Edits to a minibinder against a Mytilus CARD domain-containing protein

The starting design was an 81-residue minibinder with one strand and three helices, modelled against a CARD domain-containing protein from Mytilus (possibly a single domain of it). All structures and binding outcomes here are computer predictions, not measurements.

Target: MAETNKRIEKCLSFIKDNLTHVDSVVDKLIESDVIPMTERDSIVSKPLEREQIQSLLDVVTRKQKGDVFLAALVETKNEHVAVQIKSVKLSGEMETLGRSPTYSLTDRNVSIFITSH

Starting design: QEITINLDNLDDILKQVDKLLSFLEKKYGPKLVKKIEKLYESLKEAIEEAKKNKDEKAIKRVKFLIHIIKEIIKEKIKELQ

Here is the predicted structure of the unmutated complex.
């Protein structure tokens, strides 16, 4: 119930750094009645994308609509953000924060070990 | 056996993932590949966007999707053991 909202609040920086297609996300949240049409202009008029993302996150968390937000992310080419939010461990959050955003960006290879037999 | 996906060349990523998926289908059957089919389509779209725009967020999405696919493969292989 509130756990998704808490997970969102614990990775705000990740969301602001990685959320893309912000106009599409806002439109999905309007379609889902999370963002009223009257607030659309105040969100999309902000000059920095990071401010637009913060403004939409303020609405999502205020209304406790984190699960609707996750669905919107999947529908708007933000499935990587949805997966990260779902992977946040509320008891282990501090350990996860130290590892995730920087390491993924610098990797040149991804290795997968498969047992032969 | 270690299968490595090099992330430096966007054009080569799909070829490497295709080879990986073909290998996994032969070794573990089609269910594993079907489970990641949606993410594979998302990866294809992300690569095309990254090639077109060359922006940092689009490239990050490509890399993140590959890591997600890796984790799902690892998790499913453990279940098949």
């Amino acid at each position: 119930m509130a756990e998704t909202n808490k997970r969102i609040e614990k990775c705000l920086s990740f969301i602001k750094d990685n959320l893309t297609h912000v106009d599409s996300v806002v439109d999905k949240l309007i379609e889902s009645d999370v963002i009223p049409m009257t607030e659309r202009d105040s969100i999309v008029s902000k000059p920095l994308e990071r401010e637009q993302i913060q403004s939409l996150l303020d609405v999502v968390t205020r209304k406790q609509k984190g699960d609707v937000f996750l669905a919107a992310l999947v529908e708007t080419k933000n499935e990587h953000v949805a997966v990260q939010i779902k992977s946040v461990k509320l008891s282990g959050e501090m350990e996860t924060l130290g590892r995730s955003p920087t390491y993924s960006l610098t990797d040149r290879n991804v290795s997968i070990f498969i047992t032969s037999h | 056996q270690e299968i490595t996906i090099n992330l430096d060349n966007l054009d080569d990523i799909l070829k490497q993932v295709d080879k990986l998926l073909s290998f996994l289908e032969k070794k573990y059957g089609p269910k594993l590949v079907k489970k990641i089919e949606k993410l594979y389509e998302s990866l294809k779209e992300a690569i095309e966007e990254a090639k077109k725009n060359k922006d940092e967020k689009a490239i990050k999405r490509v890399k993140f999707l590959i890591h997600i696919i890796k984790e799902i493969i690892k998790e499913k292989i453990k279940e098949l053991q």

Binder residues Q1 to L7 paired, backbone to backbone, with target residues R108 to I114. Side chains from the binder's first and third helices covered the hydrophobic V110, I112 and I114 of that target strand. The third helix also lay against target F14, H80 and V83 and, with the second helix, met a polar patch formed by target H21, K77 and E79. Each mutant was made from, and compared with, the best design so far.

1. S42R with Q81N was predicted to bind worse. Binder S42 had hydrogen-bonded to target E79, while Q81 only grazed target T115. The mutant could not be placed reliably, so crowding by the larger arginine is just one possible explanation.

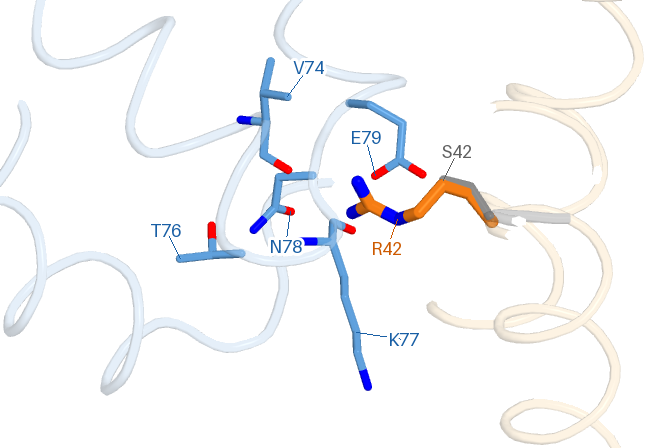
S42R laid onto the earlier pose near target K77, N78 and E79, with the old side chain gray, the new one orange and target residues blue. Throughout, dashed lines are the polar contacts of just the one model drawn; the text goes by what most predictions agree on, which may be fewer bonds.

2. E2L with N6D left predicted binding about the same and was not kept. Binder L2 still lay against target S111 and F113 but lacked the hydrogen bond to S111, and D6 lost the one to target N109. Neither bond appeared essential.

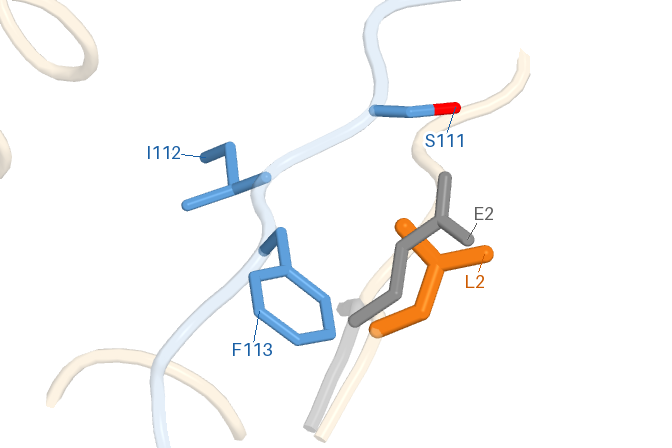
E2L beside target S111, I112 and F113.

3. The predicted effect of S42N with K70N was negative. The edits replaced the serine bonded to target E79 and a lysine that lay along target V110 to I112, bonding to the S111 backbone. No dependable pose emerged to show which change mattered.

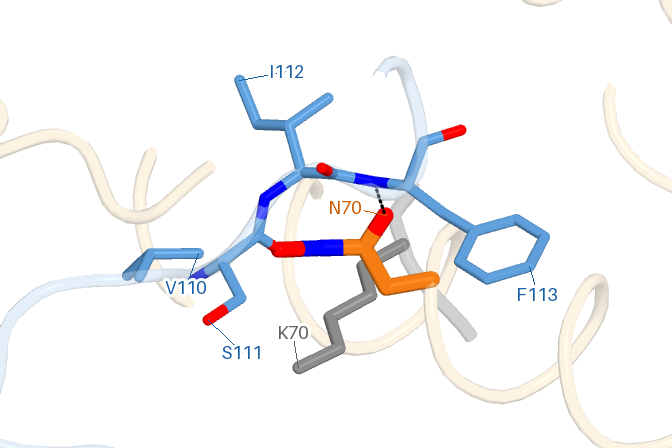
K70N beside target V110 to F113.

4. N6S with R61L was predicted to impair binding. Binder N6 had bonded to target N109, while R61 formed a salt bridge with target E79, bonded to the K77 backbone and rested on H80. Leucine can make neither polar interaction, a plausible cause, although the edits were not separated and the mutant's pose was uncertain.

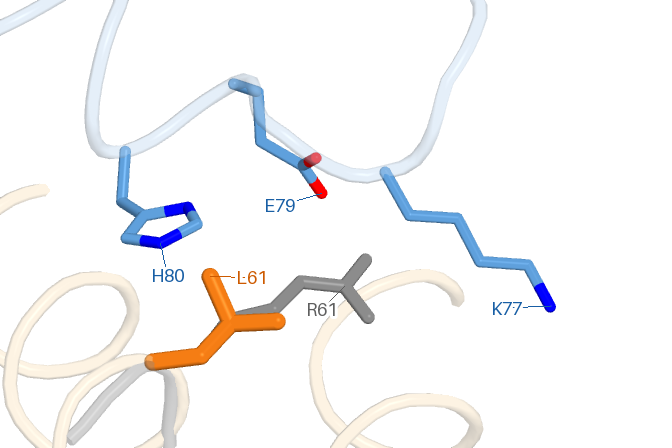
R61L laid onto the earlier pose near target K77, E79 and H80.

5. The mutant carrying E45D and I68T was predicted to bind worse. Binder E45 had only brushed target K77, whereas I68 sat against target H80 and V83. A smaller, more polar threonine may cover that surface poorly, but there was no reliable pose to confirm this.

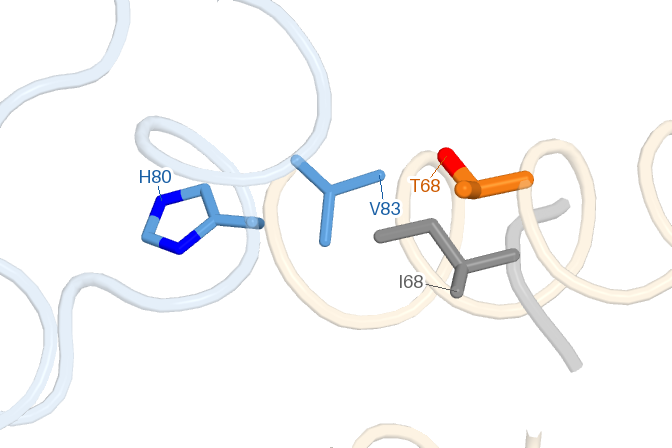
I68T beside target H80 and V83.

6. L39F with E45D was predicted to improve binding, and both edits were carried forward. In the binder's second helix, F39 reached target V83, where leucine had made no steady contact, and the shorter D45 formed a salt bridge with target K77. The pose shifted, costing backbone bonds to target I112 and I114. Either new contact may have outweighed that loss, and the result made I68T the likelier liability in mutant 5.

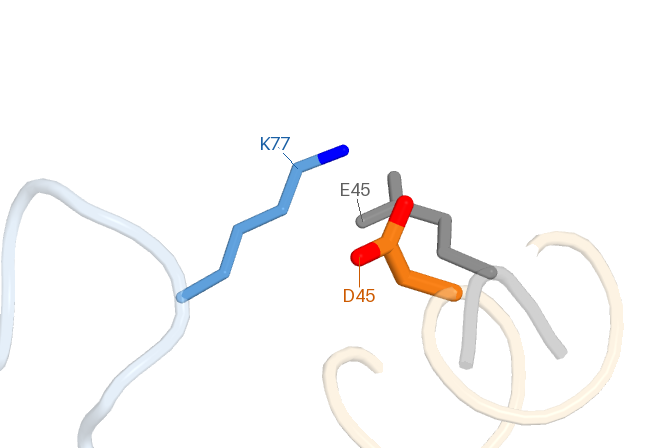
E45D beside target K77.

7. For I68M alone, the predicted effect was negative. Isoleucine had touched target V83, but methionine found no lasting partner. The binder shifted, gaining bonds to target N18 and Y103 while losing the packing of F39 on target V83 and of S42 and L65 on target E79. Together with mutant 5, this suggested that position 68 suits a compact, fully hydrophobic side chain.

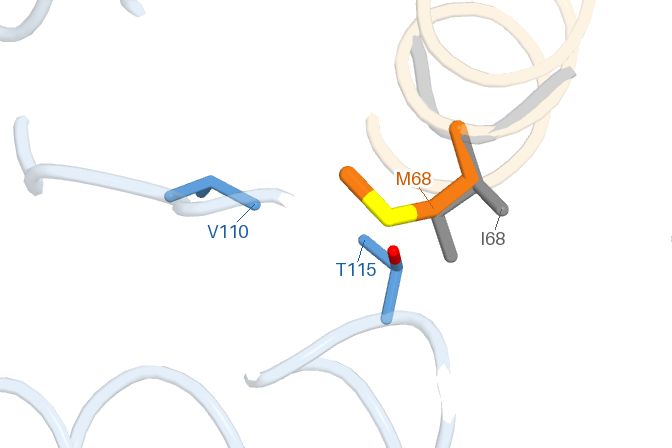
I68M, with the old binder laid onto the new pose and target V110 and T115 drawn.

8. K27W with K57Y was predicted to bind far worse. Binder K27 had no steady contact in the best design so far. K57, by contrast, ran along target N18 to T20, bonded to the L19 backbone and formed a salt bridge with the target's E49. Losing that charged anchor seems the likelier cause, though without a trustworthy pose the bulky tryptophan could not be excluded.

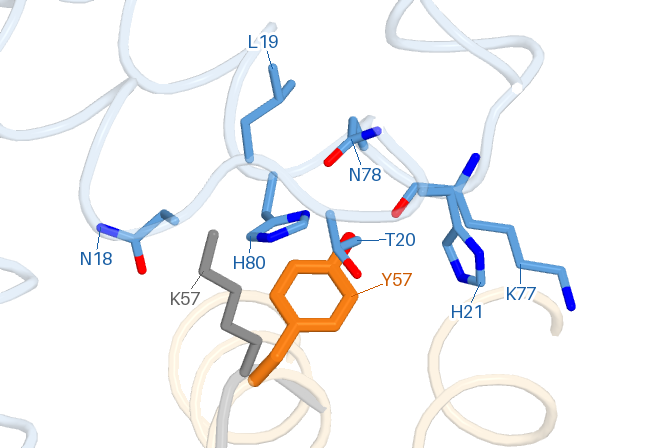
K57Y laid onto the earlier pose near target N18, L19, T20 and H21.

9. K60R was predicted to bind better and was retained. In the binder's third helix, lysine had only skimmed target D17 and N18, whereas arginine bonded to the D17 backbone and leaned on target L105. The pose shifted, restoring the backbone bonds to target I112 and I114. Arginine's longer reach and broad hydrogen-bonding group may have helped helix and strand engage together.

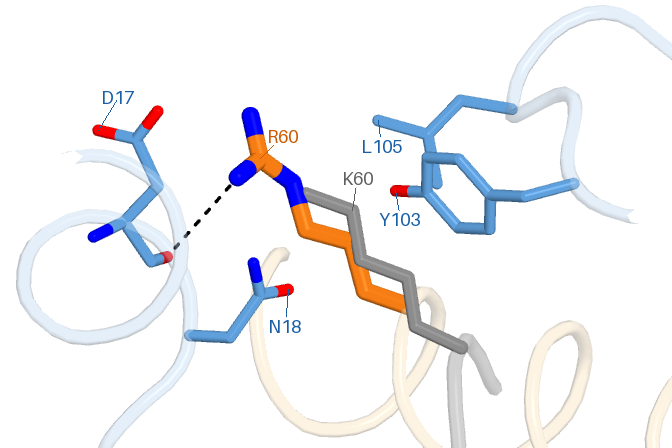
K60R among target D17, N18, Y103 and L105.

10. F64I with K70A had a large positive predicted effect, and both edits were kept. Binder I64 preserved the contacts with target F14, H80 and Y103 and added N18. A70 still touched target I112 but gave up V110 and the bond to the S111 backbone. Elsewhere, binder R60 gained a bond to target N18, binder N6 gained one to the target R108 backbone, and binder L65 moved from target E79 to H80. Smaller side chains may have allowed a closer fit, but neither edit could be credited alone.

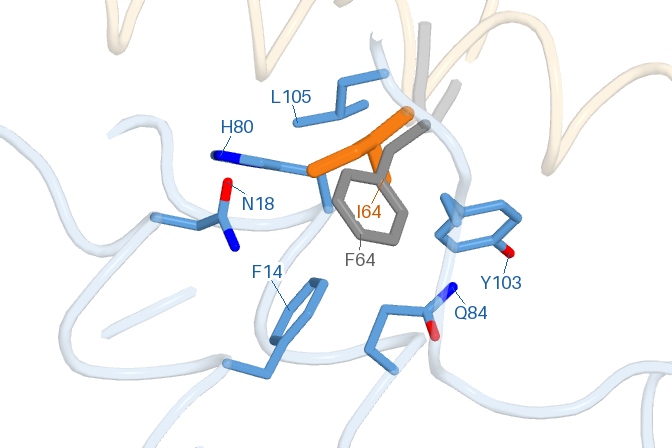
F64I among target F14, N18, H80 and Y103.

11. D45T with E75D was predicted to impair binding. Binder T45 stayed against target K77 without the salt bridge, and position 75 exchanged packing on target L97 for a salt bridge with target R99. Binder E49 also paired with target K77, but these new charge pairs apparently did not make up for the losses.

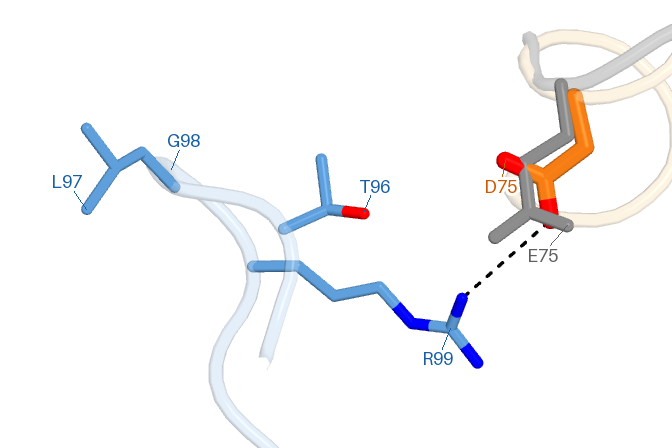
E75D near target L97, G98 and R99.

12. The predicted effect of E2L with D55S was neutral, and the pair was dropped. Binder L2 traded the hydrogen bond to target S111 for contact with F113. Binder D55, in a loop, had scarcely reached target T20, so serine probably had little to lose.

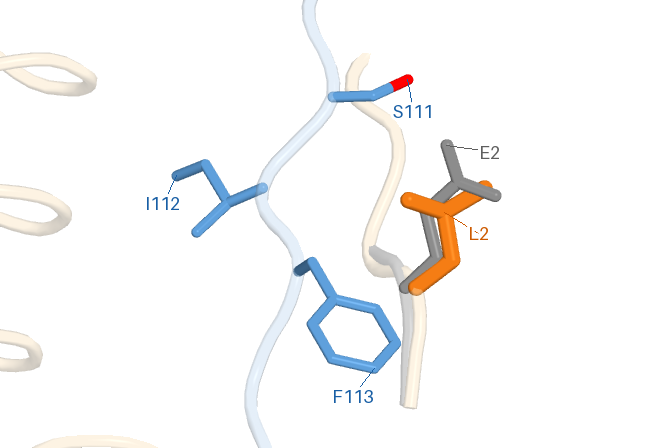
E2L near target S111 and F113.

13. E2L with N6D, repeated on the newer design, again made no appreciable difference to predicted binding and was not adopted. Binder D6 lost hydrogen bonds to target R108 and N109, while L2 gained contact with target F113 and L7 with target N109. The added packing may have offset the lost bonds.

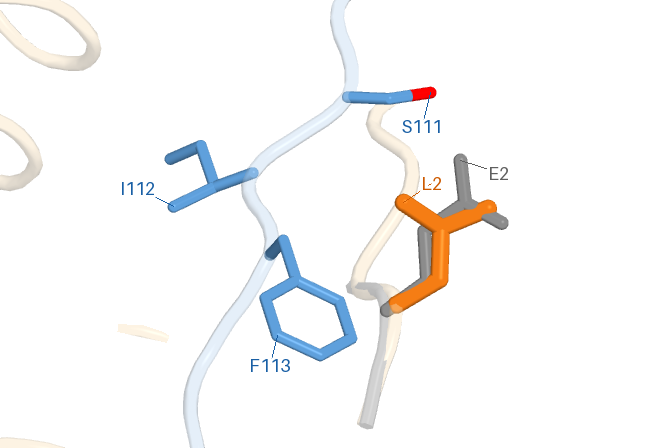
E2L alongside target S111 to F113.

14. E49Q was predicted to bind worse. The binder's glutamate had hydrogen-bonded to target H21, whereas glutamine lost that bond and only grazed target K77. Because the two are similar in size, the negatively charged carboxylate was probably what suited this site.

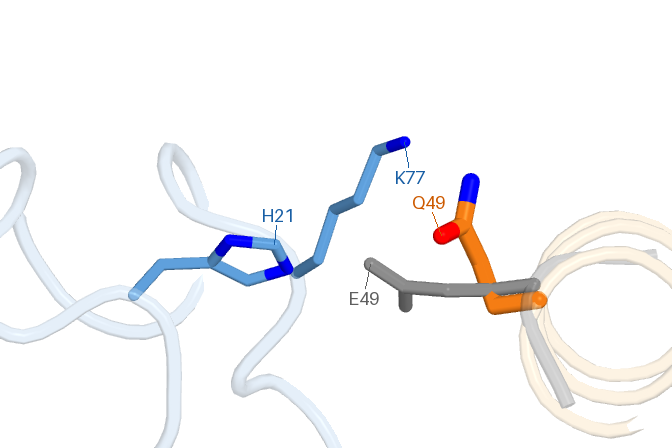
Binder edit E49Q near target H21 and K77.

15. Predicted binding was essentially unchanged by E2L with L24V, and neither edit was kept. Binder L2 behaved as in mutant 12. In the first helix, V24 lost a marginal contact with target I114 while L20 gained one with target I112, apparently a minor rearrangement.

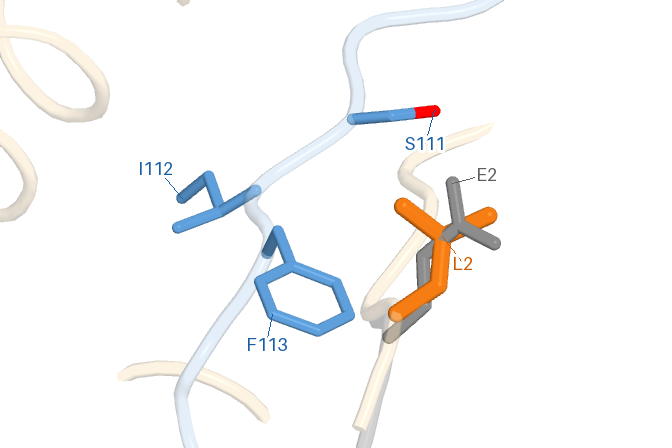
E2L with target S111, I112 and F113.

16. E2L alone had a neutral predicted effect and was set aside. Leucine again gave up the hydrogen bond to target S111 and reached F113, which suggested that polar and hydrophobic contacts were worth about the same here.

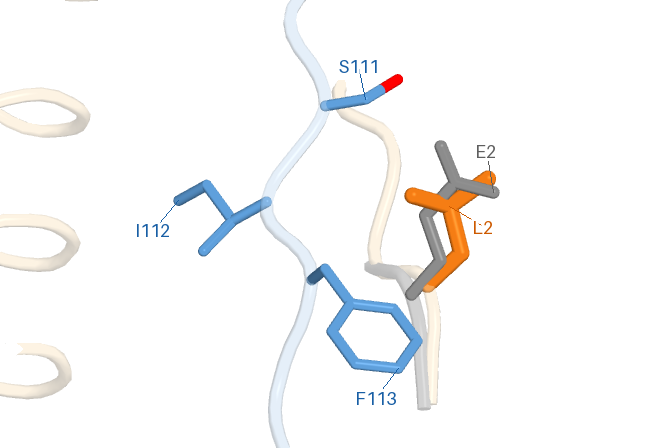
E2L next to target S111 to F113.

17. E2L with Q81N was predicted to bind about as well as the best design so far, which stayed in place. Besides the usual exchange at position 2, the binder's last residue lost its hydrogen bond to target T115 and its contact with H117. These chain-end contacts seemed to contribute little, pointing to S42R as the likelier problem in mutant 1.

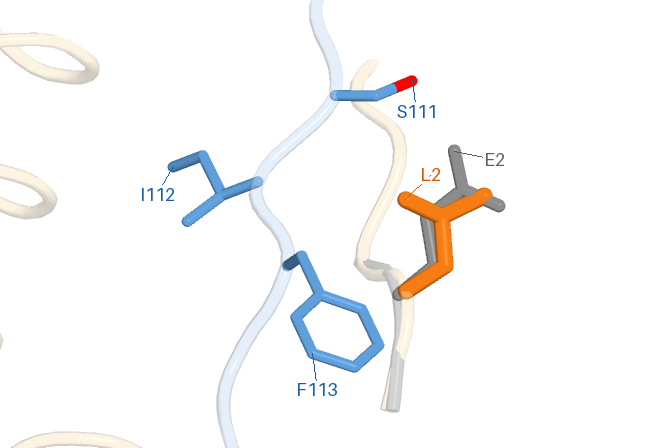
E2L and target residues S111, I112 and F113.

18. For S42V with E49G, the predicted effect was negative. Binder V42 still touched target E79 but could not hydrogen-bond to it, G49 lost target H21, and D45 no longer packed against target K77. The loss at H21 echoed mutant 14, so the cost of valine itself remained unclear.

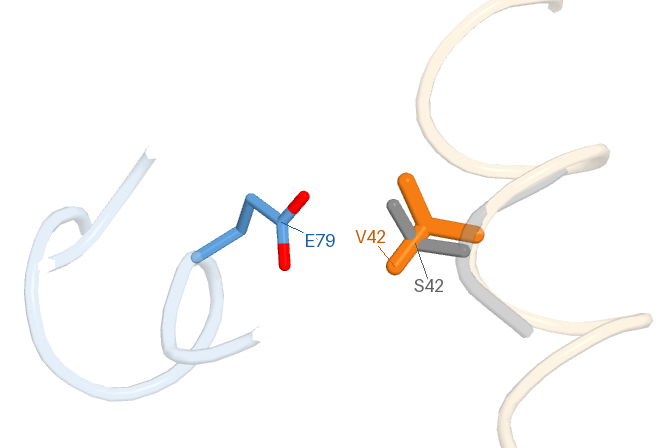
S42V beside target E79.

The best design overall was mutant 10, which carried L39F, E45D, K60R, F64I and K70A. It was predicted to bind far better than the starting design, with a confidently modelled interface.

Final design: QEITINLDNLDDILKQVDKLLSFLEKKYGPKLVKKIEKFYESLKDAIEEAKKNKDEKAIRRVKILIHIIAEIIKEKIKELQ

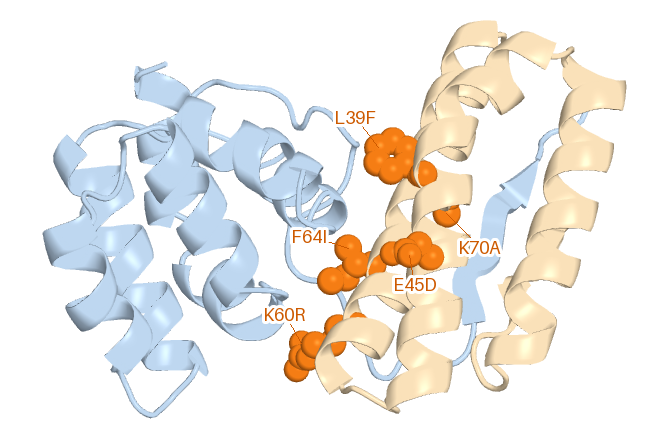
The final complex, with the target pale blue, the binder pale orange and side chains that differ from the start as orange spheres.

The predictions favored a binder that pairs its first strand with target R108 to I114 and covers target V110, I112 and I114 with hydrophobic side chains. At target F14, H80 and V83, they favored compact isoleucines at binder positions 64 and 68, with phenylalanine at 39. F39 was tested only alongside D45, however, and I64 only alongside the small A70.

Around that surface, the favored binder residues were polar: a carboxylate at 49 for target H21, aspartate at 45 for target K77, and arginine at 60 for target N18 and L105. Paired edits also supported, less directly, keeping binder S42 and R61 for target E79, and binder K57 for target L19 and E49. The predictions argued against removing these charges, replacing the small serine at 42, or putting a polar or longer, flexible side chain at 68. The substitutions tried at binder positions 2, 24, 55 and 81, and aspartate at 6, appeared tolerated but offered no predicted gain.